A phenylalanine exposed on a helix full of lysines and arginines is the most distinctive feature of this site: a greasy aromatic patch in strongly basic surroundings. The target is the Ribonuclease P protein component from Candidatus Parcubacteria bacterium, a protein that in bacteria assists the RNA enzyme which trims precursor tRNAs. The binder is a nanobody, numbered here sequentially along the chain rather than by an antibody scheme.

Target sequence: MEKIKRLQRKDFKEVLEKGKTINTSYLVLKYLKQNLPYFRLGILISKKVSKKATERNKIKRRIREIVRLNLPETSQKMDMVFIVIPGIKNEFSILKEKVLRIFEKLKNAE

Starting binder sequence: DVQLVESGGGSVQAGGSLRLSCAASGKTFGIHAMGWFRQAPGKEREGVAAGYVYGGVTYYADSVKGRFTVSLDNAENTVYLQMNSLKPEDTALYYCAAAGWDFDGDDPNKEISYWGQGTQVTVSS

Computed backbone of the complex, before any changes:
Amino acid sequence: MEKIKRLQRKDFKEVLEKGKTINTSYLVLKYLKQNLPYFRLGILISKKVSKKATERNKIKRRIREIVRLNLPETSQKMDMVFIVIPGIKNEFSILKEKVLRIFEKLKNAE
Amino acid sequence: DVQLVESGGGSVQAGGSLRLSCAASGKTFGIHAMGWFRQAPGKEREGVAAGYVYGGVTYYADSVKGRFTVSLDNAENTVYLQMNSLKPEDTALYYCAAAGWDFDGDDPNKEISYWGQGTQVTVSS
């Protein structure tokens, strides 16, 4: 069974309204614990980050790959919404550093 | 489906202060930025100051840096603009604006903007 799936558009509202927040510079996680056997991942990115849809999609793809390969070991699975803020650099190593820092904070908050 | 209501405008002498407020109501969970624009008679609307809901990022027009402070109260879905050391050239209709994601469409990343009706600020020399 897949350890992570895409968050459906209808489920973004609950995570944004009820979820807890973890911040880094220009990358933010909203998350909500769920009784599912897998994580669900959504990514929100403004056109202010880049006017080019291809670049926004590349950032999303990179974040998805980093998350898939580095999922935290937690007692309960979660819905996760990453929010990309203008000013972020579209470099794989920078994105990875921010995601991993978020996951470290997530484990410490458990 | 988001409504923005401004308050706090008025008349003041040069050097004075005013504080604008703007409260958002409705489907506010998708808002990721709130801020202020202004338009003087015969001029184009210009951005004044904005704050992002996440990340603590703020922006200011060069003409207001050091005099104006934007702040957000996320619990109240309210943005404020503290205007100090006001000048006659700050006279304008000030509009609250918000940007958010529109989750009613097929793409959760689709964005939408909301605008208030404006509040007048008049600064006398």

The phenylalanine is the target's Phe12. Beside it on the helix lie Lys13, Leu16 and Glu17, and next to the helix runs a strand with Ile43, Leu44 and Ile45 that leads into Ser46, Lys47 and Lys48. A second patch, formed by Val28, Lys30, Ile83, Ile85 and Pro86, faces the binder's CDR2. In the starting binder, CDR1 reaches the helix through Phe29, and CDR3 covers Phe12 and the strand.

Each step below tries one or more swaps on the template, meaning the best design so far. Both the structures and the verdicts on binding come from calculation; none of this has been measured at the bench.

## Step 1: Tyr54 to Arg

Tyr54 sits in the binder's CDR2, where its ring lies against the target's Val28, Lys30 and Ile83. The swap puts a long, positively charged side chain there. On this binder, Tyr54 to Arg is predicted to bind the target much more loosely, so the template stays as it is. The model finds no placement for Arg54 that it can trust. A likely reason is charge: arginine and the target's Lys30 are both positive.

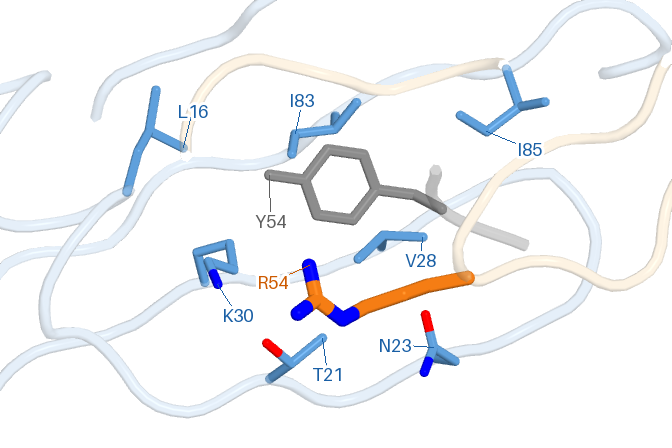
Binder Tyr54 to Arg, with the old side chain in gray, the new one in orange and target residues including Val28, Lys30 and Ile83 in blue. Throughout, dashed lines are the polar contacts of just the one model drawn; the text goes by what most predictions agree on, which may be fewer bonds.

## Step 2: Phe29 to Ser, Asn109 to Gly

Phe29, in CDR1, rests on the target's Lys13, Leu16 and Glu17. Asn109, in CDR3, uses its side chain to hydrogen-bond the backbone of the target's Ile43 and Ile45, and also covers Leu44. If the binder takes on both swaps, its engagement with the target will likely be impaired, and the template is kept. Ser29 reaches only Glu17, with a hydrogen bond, and Gly109 makes only slight contact with Leu44. Glycine has no side chain to hold the strand, which probably contributes, but the two losses cannot be separated.

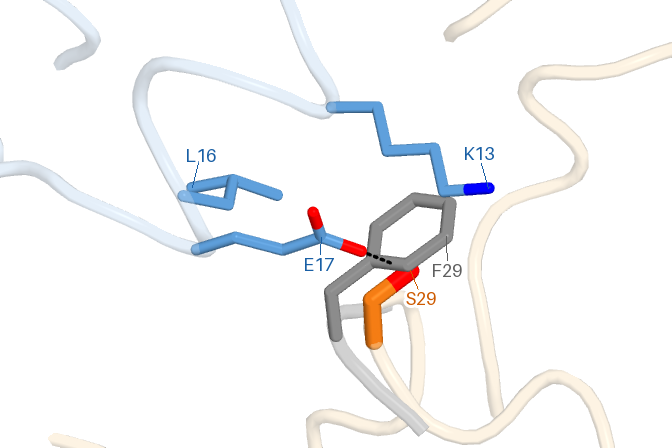
Binder Phe29 to Ser, beside the target's Lys13, Leu16 and Glu17.

## Step 3: Phe29 to Asn, Phe103 to Asn

Here both aromatics facing the helix become asparagine. Phe29 covers the target's Lys13, Leu16 and Glu17; Phe103, in CDR3, covers Phe12, Leu16 and Leu44. The double swap vs. the template: much weaker, by prediction. The template does not change. Neither asparagine gets a dependable position in the model. Small polar side chains are probably a poor match for the greasy surface of Phe12 and Leu16, though the pair does not show which loss matters more.

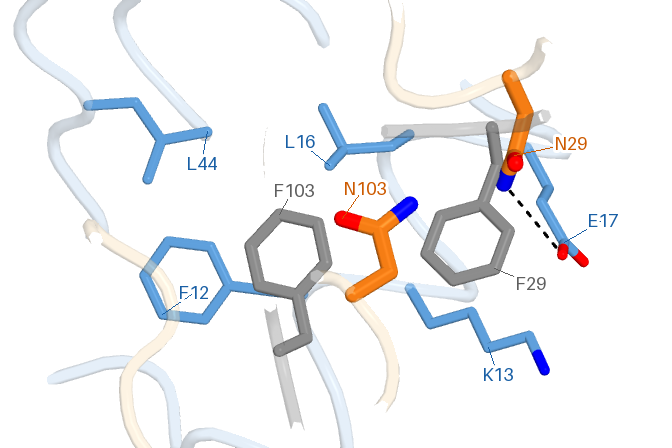
Binder Phe103 to Asn and Phe29 to Asn, with the target's Phe12, Lys13, Leu16, Glu17 and Leu44.

## Step 4: Tyr54 to Met, Gly55 to Asp, Asp104 to Gly

Tyr54 again starts on the target's Val28, Lys30 and Ile83. Its neighbour Gly55 only grazes Asn23 and Val28, and Asp104, in CDR3, only grazes Arg9. Together the three swaps are predicted to make the binder hold the target far worse, so none is carried forward. The modelled interface is too uncertain to supply new contacts. Methionine lacks tyrosine's aromatic ring and hydroxyl, which may hurt, but the blame cannot be assigned among three swaps.

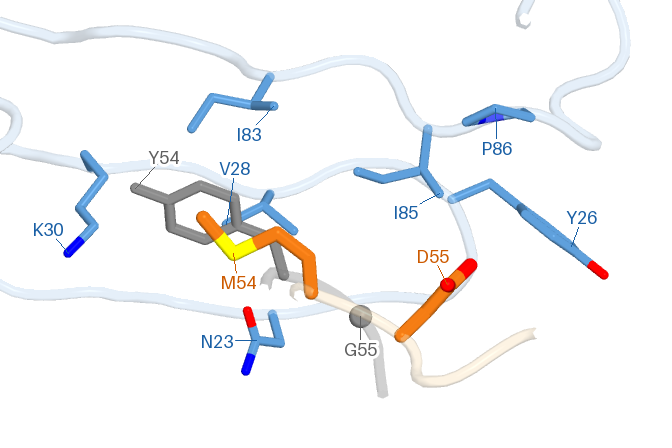
Binder Tyr54 to Met and Gly55 to Asp, near target residues including Asn23, Val28, Lys30 and Ile83.

## Step 5: Tyr52 to Trp

Tyr52, in CDR2, leans on the target's Pro86. The swap exchanges one aromatic for a larger one. On this binder, Tyr52 to Trp is predicted to bind the target more tightly, and it becomes the new template. Trp52 keeps Pro86 and adds the target's Lys48. The likely reason is the broader aromatic surface, which can cover the proline and the lysine's side chain at once.

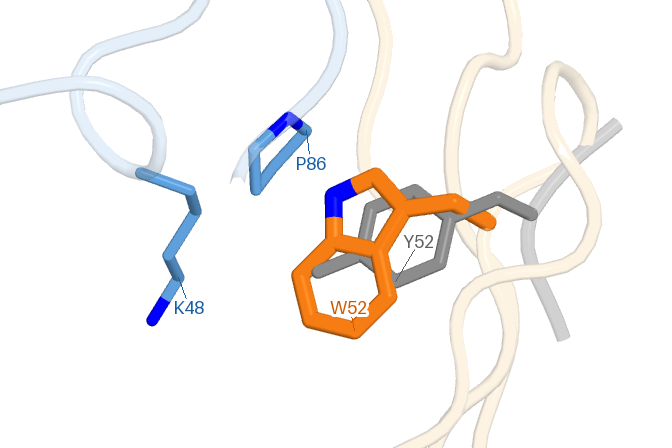
Binder Tyr52 to Trp, beside the target's Lys48 and Pro86.

## Step 6: Phe29 to Asp, Gly55 to Trp, Phe103 to Leu

Phe29 still covers the target's Lys13, Leu16 and Glu17, and Gly55 barely meets Val28 and Ile85. Phe103 covers Phe12, Lys13, Leu16 and Leu44, while its backbone hydrogen-bonds Arg9. If the binder takes on these three swaps, its engagement with the target will likely be impaired; the template with Trp52 stands. Trp55 does gain Ser25, Tyr26 and Ile85, but Leu103 keeps only Lys13 and Leu16. Asp29 sits close to Glu17, and two negative charges there probably repel. The share of each swap is unknown.

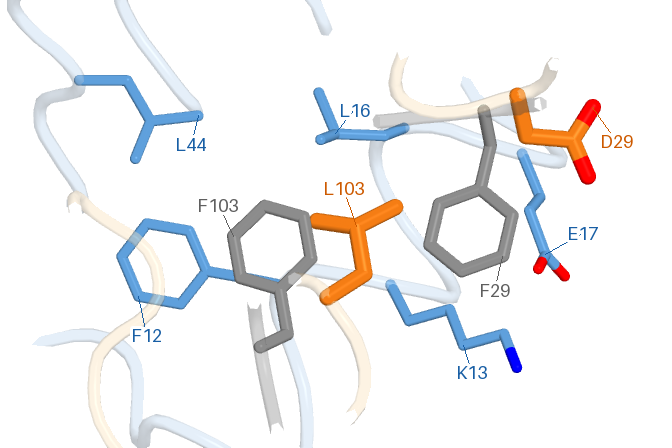
Binder Phe103 to Leu and Phe29 to Asp, with the target's Phe12, Lys13, Leu16, Glu17 and Leu44.

## Step 7: Trp101 to Ile, Asp107 to Asn

Trp101, in CDR3, covers the target's Leu44 and Ile83. Asp107, further along the same loop, has no lasting contact with the target. The double swap vs. the template: much weaker, as predicted. The template is unchanged. No trustworthy arrangement emerges for either new residue. Isoleucine offers far less surface than tryptophan and no aromatic ring, a plausible cause, although Asp107 changes at the same time.

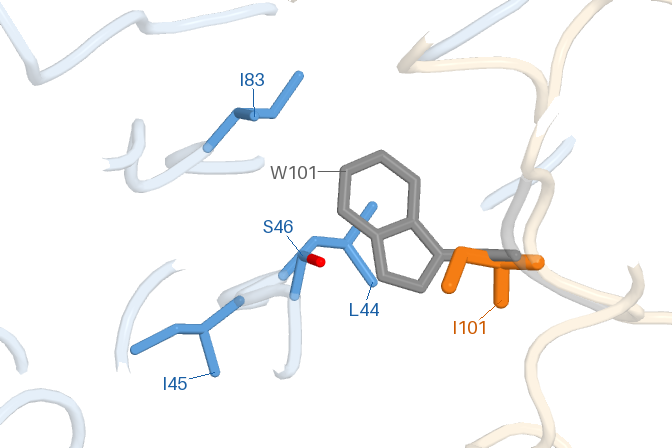
Binder Trp101 to Ile, laid onto the earlier design's pose, near the target's Leu44, Ile45, Ser46 and Ile83.

## Step 8: Tyr54 to Phe, Asp107 to Ser

In the current template Tyr54 covers the target's Val28, Ile83 and Ile85, and Asp107 still has no steady partner. The first swap removes only a hydroxyl; the second removes a charge. Together they are predicted to make the binder hold the target worse, and the template stays. Phe54 keeps Val28 and Ile83 but loses Ile85, while Ser107 just brushes Arg9. Losing the polar hydroxyl may matter at position 54, but the contacts change little and do not settle the question.

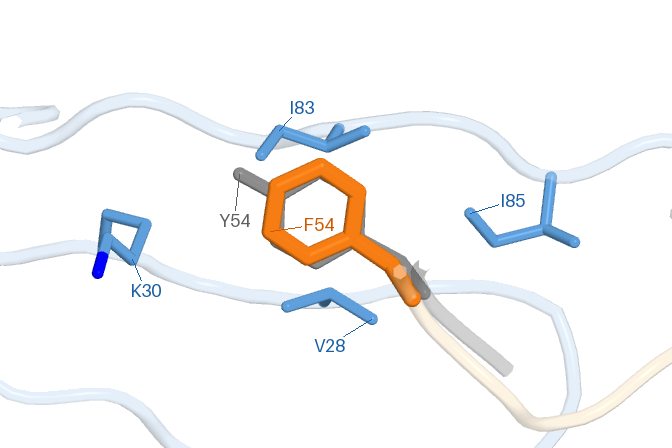
Binder Tyr54 to Phe, with the target's Val28, Lys30, Ile83 and Ile85.

## Step 9: Gly105 to Ser

Gly105 lies in CDR3 and offers the target only its backbone, which hydrogen-bonds Arg9. On this binder, Gly105 to Ser is predicted to bind the target about as well as the template does, so the template is left alone. Ser105 keeps the same backbone bond, while nearby Phe103 lets go of Lys13. Since the bond comes from the backbone, a small side chain here probably matters little.

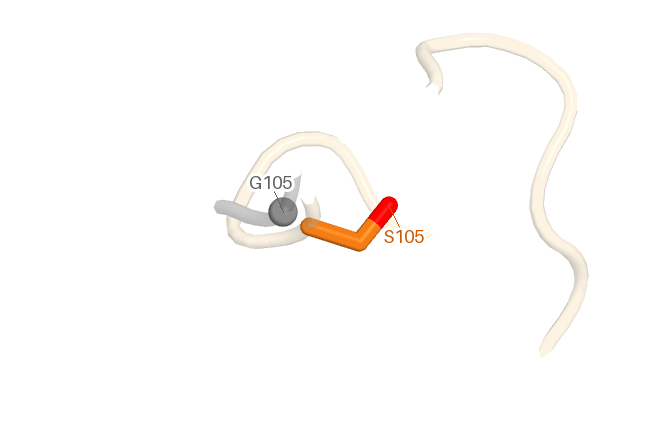
Binder Gly105 to Ser, with no target residue close enough to be drawn.

## Step 10: Glu111 to Tyr

Glu111, near the end of CDR3, hydrogen-bonds the target's Ser46, lies against it, and also bonds to the backbone of Lys47. If the binder takes on Glu111 to Tyr, its engagement with the target will likely be severely impaired, and the template keeps its glutamate. The model cannot place Tyr111 reliably. Tyrosine is bulkier and lacks the negative charge, so it is probably a poor stand-in for a carboxylate among lysines.

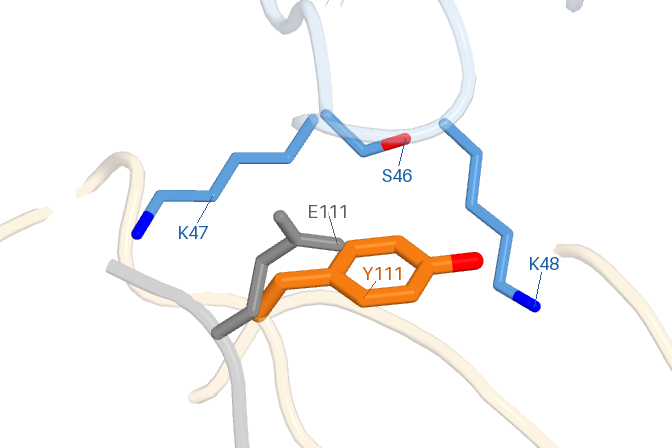
Binder Glu111 to Tyr, beside the target's Ser46, Lys47 and Lys48.

## Step 11: Gly55 to Leu, Phe103 to Asn, Asp107 to Ala

Gly55 barely meets the target's Val28 and Ile85, and Asp107 has no steady contact. Phe103 has the most to lose: Phe12, Lys13, Leu16 and Leu44, plus its backbone bond to Arg9. The triple swap vs. the template: much weaker, by prediction, so it goes no further. The new side chains have no well-defined positions. Asparagine's polarity probably suits the greasy part of this surface badly, but three swaps arrive together and none is isolated.

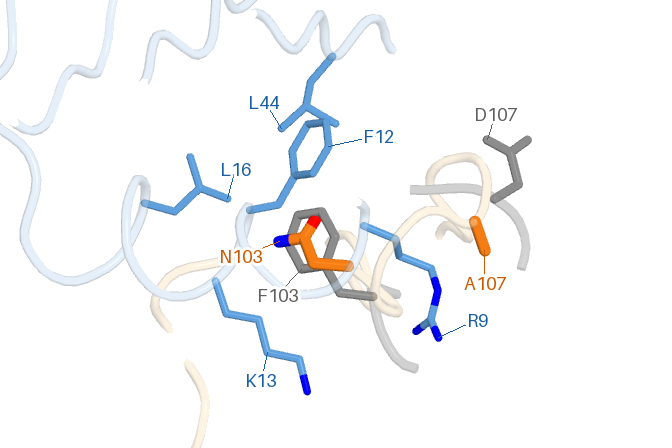
Binder Phe103 to Asn and Asp107 to Ala, laid onto the earlier design's pose, near the target's Arg9, Phe12, Lys13, Leu16 and Leu44.

## Step 12: Phe103 to Trp, Gly105 to Ala

Phe103 starts from the same contacts as in the previous step, and Gly105 again gives a backbone hydrogen bond to the target's Arg9. The two swaps are predicted to make the binder hold the target worse, so the template remains. Both backbone bonds to Arg9 survive. Trp103 still covers Phe12 and Leu16 but loses Lys13 and Leu44. The larger ring system may fit less well in this spot, though alanine at 105 comes with it.

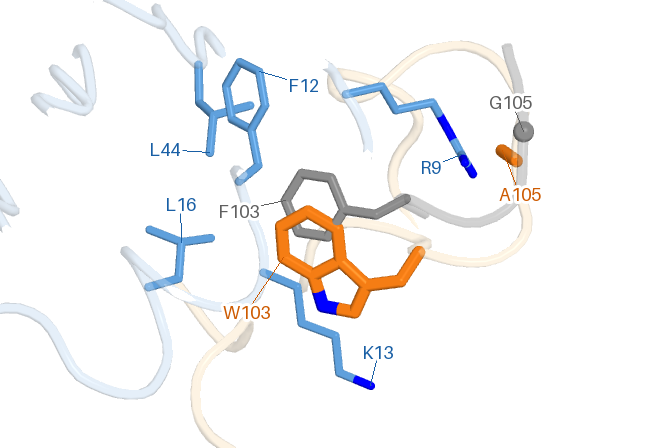
Binder Phe103 to Trp and Gly105 to Ala, near the target's Arg9, Phe12, Lys13, Leu16 and Leu44.

## Step 13: Phe103 to Ile, Gly105 to Tyr, Asn109 to Val

All three swaps fall in CDR3. Phe103 covers the target's Phe12, Lys13, Leu16 and Leu44; the backbones of Phe103 and Gly105 bond to Arg9; the side chain of Asn109 bonds to the backbone of Ile43 and Ile45. On this binder, the trio is predicted to bind the target much more loosely, and the template holds. Ile103 keeps only Phe12, Tyr105 barely meets Arg9, and Val109 keeps Leu44 without the hydrogen bonds. Valine's nonpolar side chain cannot make those bonds, a probable part of the loss.

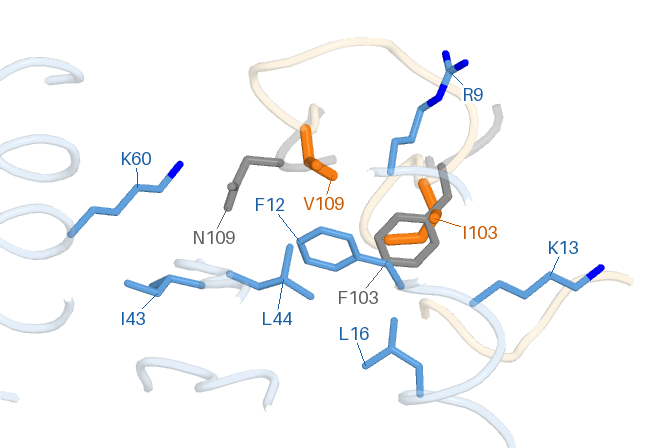
Binder Phe103 to Ile and Asn109 to Val, near target residues including Arg9, Phe12, Leu16, Ile43 and Leu44.

## Step 14: Ala33 to Asp, Ala99 to Tyr, Asp104 to Gly

Ala33, in CDR1, and Ala99, in CDR3, have no steady contact with the target. Asp104 does have one: a salt bridge with Lys13. If the binder takes on these three swaps, its engagement with the target will likely be enhanced, and all three enter the template. Asp33 forms a salt bridge with the target's Lys48, and Tyr99 lies against the same lysine. Gly104 gives up the bridge to Lys13. Opposite charges at Lys48 probably help, but the gain belongs to the set.

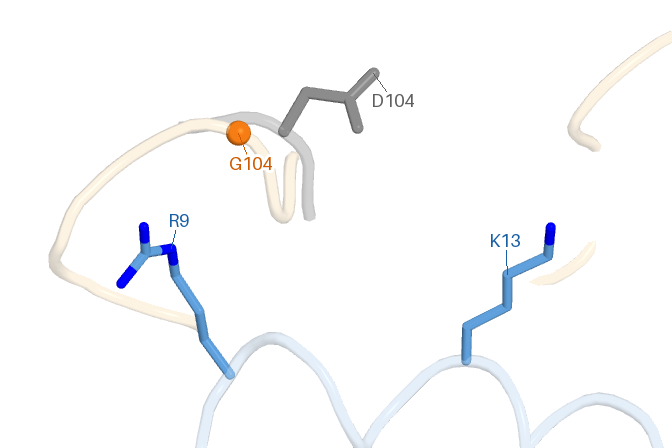
Binder Asp104 to Gly, beside the target's Arg9 and Lys13.

## Step 15: Phe29 to Asn, His32 to Arg, Tyr59 to Pro

Phe29 covers the target's Lys13, Leu16 and Glu17. His32, in CDR1, now touches Ser46, and Tyr59, in CDR2, barely reaches Pro86. The triple swap vs. the template: much weaker, as predicted; the template is retained. The model gives no firm position to any of the three. Asparagine lacks the aromatic surface that Phe29 lays on the helix, a likely contributor, but the individual effects are not separable.

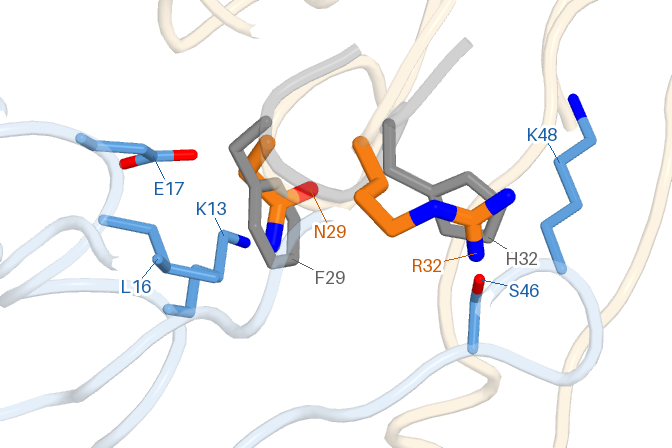
Binder Phe29 to Asn and His32 to Arg, with the target's Lys13, Leu16, Glu17, Ser46 and Lys48.

## Step 16: Asn109 to Leu

Asn109 changes alone here, starting from its side-chain hydrogen bonds to the backbone of the target's Ile43 and Ile45 and its contact with Leu44. The swap is predicted to make the binder hold the target worse, so asparagine stays in the template. Leu109 loses all of these contacts and only grazes Lys60, while neighbouring Pro108 shifts from Phe12 to Arg9. Leucine is nonpolar and cannot replace the hydrogen bonds, which is the likely reason.

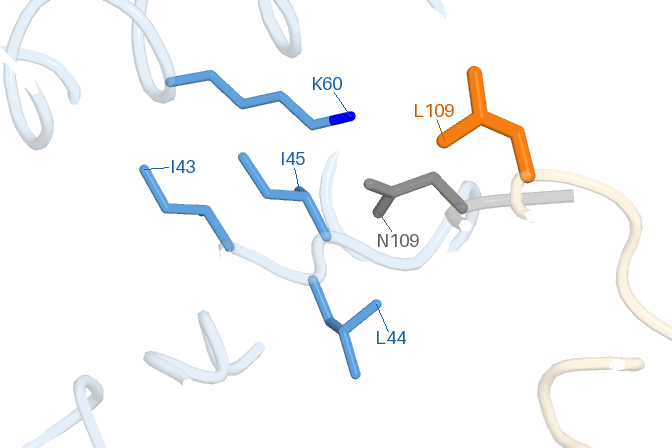
Binder Asn109 to Leu, near the target's Ile43, Leu44, Ile45 and Lys60.

## Step 17: Trp52 to Arg, Phe103 to Trp

Trp52 now covers the target's Ser46, Lys48, Ile85 and Pro86, and Phe103 covers Phe12, Leu16 and Leu44. On this binder, the pair is predicted to bind the target much more loosely, and neither swap is kept. Arg52 retains only Ile85. Trp103 keeps all its partners and adds Arg9 and Lys13, so lost contacts at 103 do not explain the result. A positive charge replacing an aromatic near Lys48 is the likelier problem, though not a proven one.

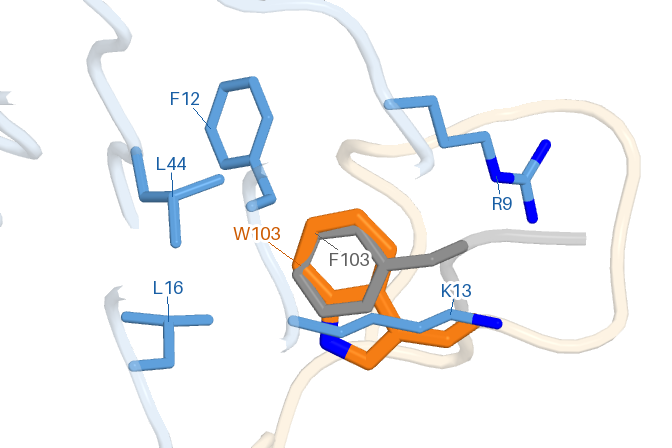
Binder Phe103 to Trp, with the target's Arg9, Phe12, Lys13, Leu16 and Leu44.

## Step 18: Tyr54 to Arg

The swap from the first step returns on a changed template, where Tyr54 covers the target's Val28 and Ile83. If the binder takes on Tyr54 to Arg, its engagement with the target will likely be severely impaired, and the template stands. This time Arg54 is placed: its backbone bonds to Asn23, but its side chain sits close to Lys30. Asp33 also loses its packing on Lys48. Repulsion between like charges probably explains much of the loss.

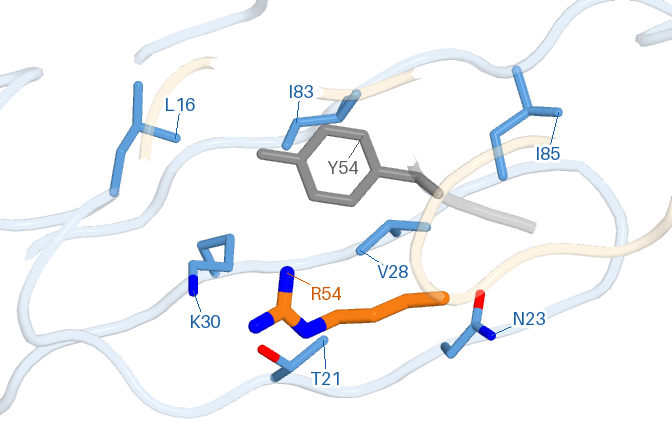
Binder Tyr54 to Arg on the later template, near target residues including Asn23, Val28, Lys30 and Ile83.

## Step 19: Tyr54 to Asp, Gly105 to Ala

Tyr54 again starts on the target's Val28 and Ile83, and the backbone of Gly105 again bonds to Arg9. Both swaps vs. the template: stronger, by prediction, and both are carried forward. Asp54 forms a salt bridge with Lys30 and keeps Val28, though it loses Ile83. Ala105 keeps the backbone bond. Elsewhere Phe103 trades Leu44 for Lys13, and His32 leaves Ser46. The new pairing of opposite charges at Lys30 is the likely source of the gain, although alanine at 105 is not tested apart from it.

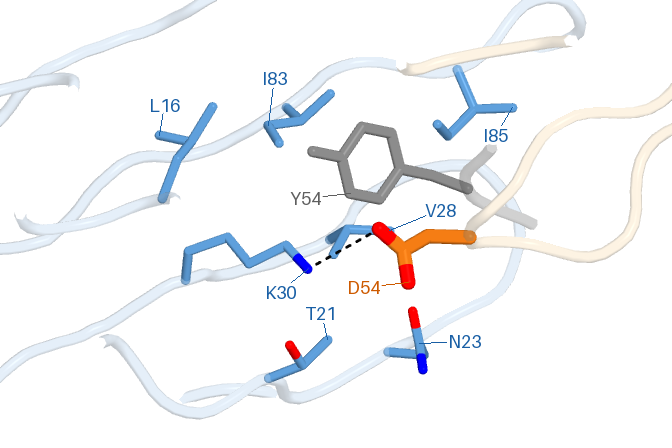
Binder Tyr54 to Asp, with target residues including Val28, Lys30 and Ile83.

## The best design

The last template is the best design overall, predicted to bind far better than the start. It carries Asp33, Trp52, Asp54, Tyr99, Gly104 and Ala105.

Final binder sequence: DVQLVESGGGSVQAGGSLRLSCAASGKTFGIHDMGWFRQAPGKEREGVAAGWVDGGVTYYADSVKGRFTVSLDNAENTVYLQMNSLKPEDTALYYCAAYGWDFGADDPNKEISYWGQGTQVTVSS

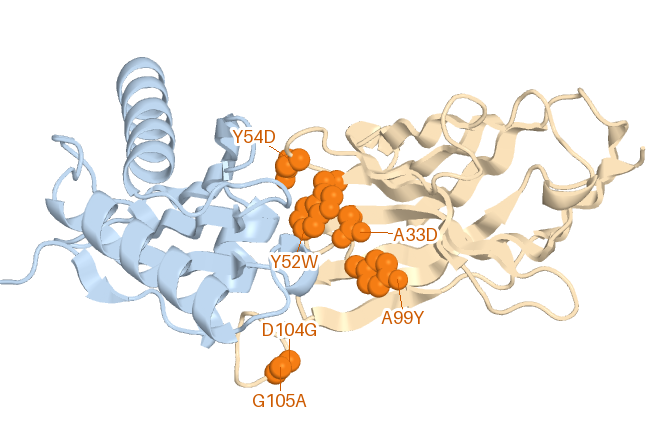
The whole final complex, with the target in pale blue, the binder in pale orange and the side chains that differ from the start as orange spheres.

## What this target wants from a binder

The predictions favor a binder that covers the greasy patches with aromatics and answers the lysines with acids. In CDR2, tryptophan at 52 is the clearest aromatic gain, since it was tested alone. Phenylalanine at 29 and 103 and tryptophan at 101 look worth keeping: every replacement tried there came out worse, but always alongside other swaps.

Acids are favored where they meet a lysine. Asp54 pairs with the target's Lys30 and Asp33 with Lys48, each within a successful set. Glu111, whose loss was tested alone, holds Ser46 and the backbone of Lys47. Asp104 shows the limit of the rule, because a set that gave up its salt bridge to Lys13 still improved.

Position 109 needs a side chain that can hydrogen-bond the strand's backbone; asparagine does this, and leucine, tested alone, does not. Position 105 tolerates serine, and its useful bond to Arg9 comes from the backbone.

The thing to avoid most firmly is arginine at 54, which fared far worse on two templates. Arginine at 52 also looks risky, as does an acid at 29, close to the target's Glu17. Small polar residues in place of the aromatics facing the helix are disfavored too, with the caution that those swaps never came alone.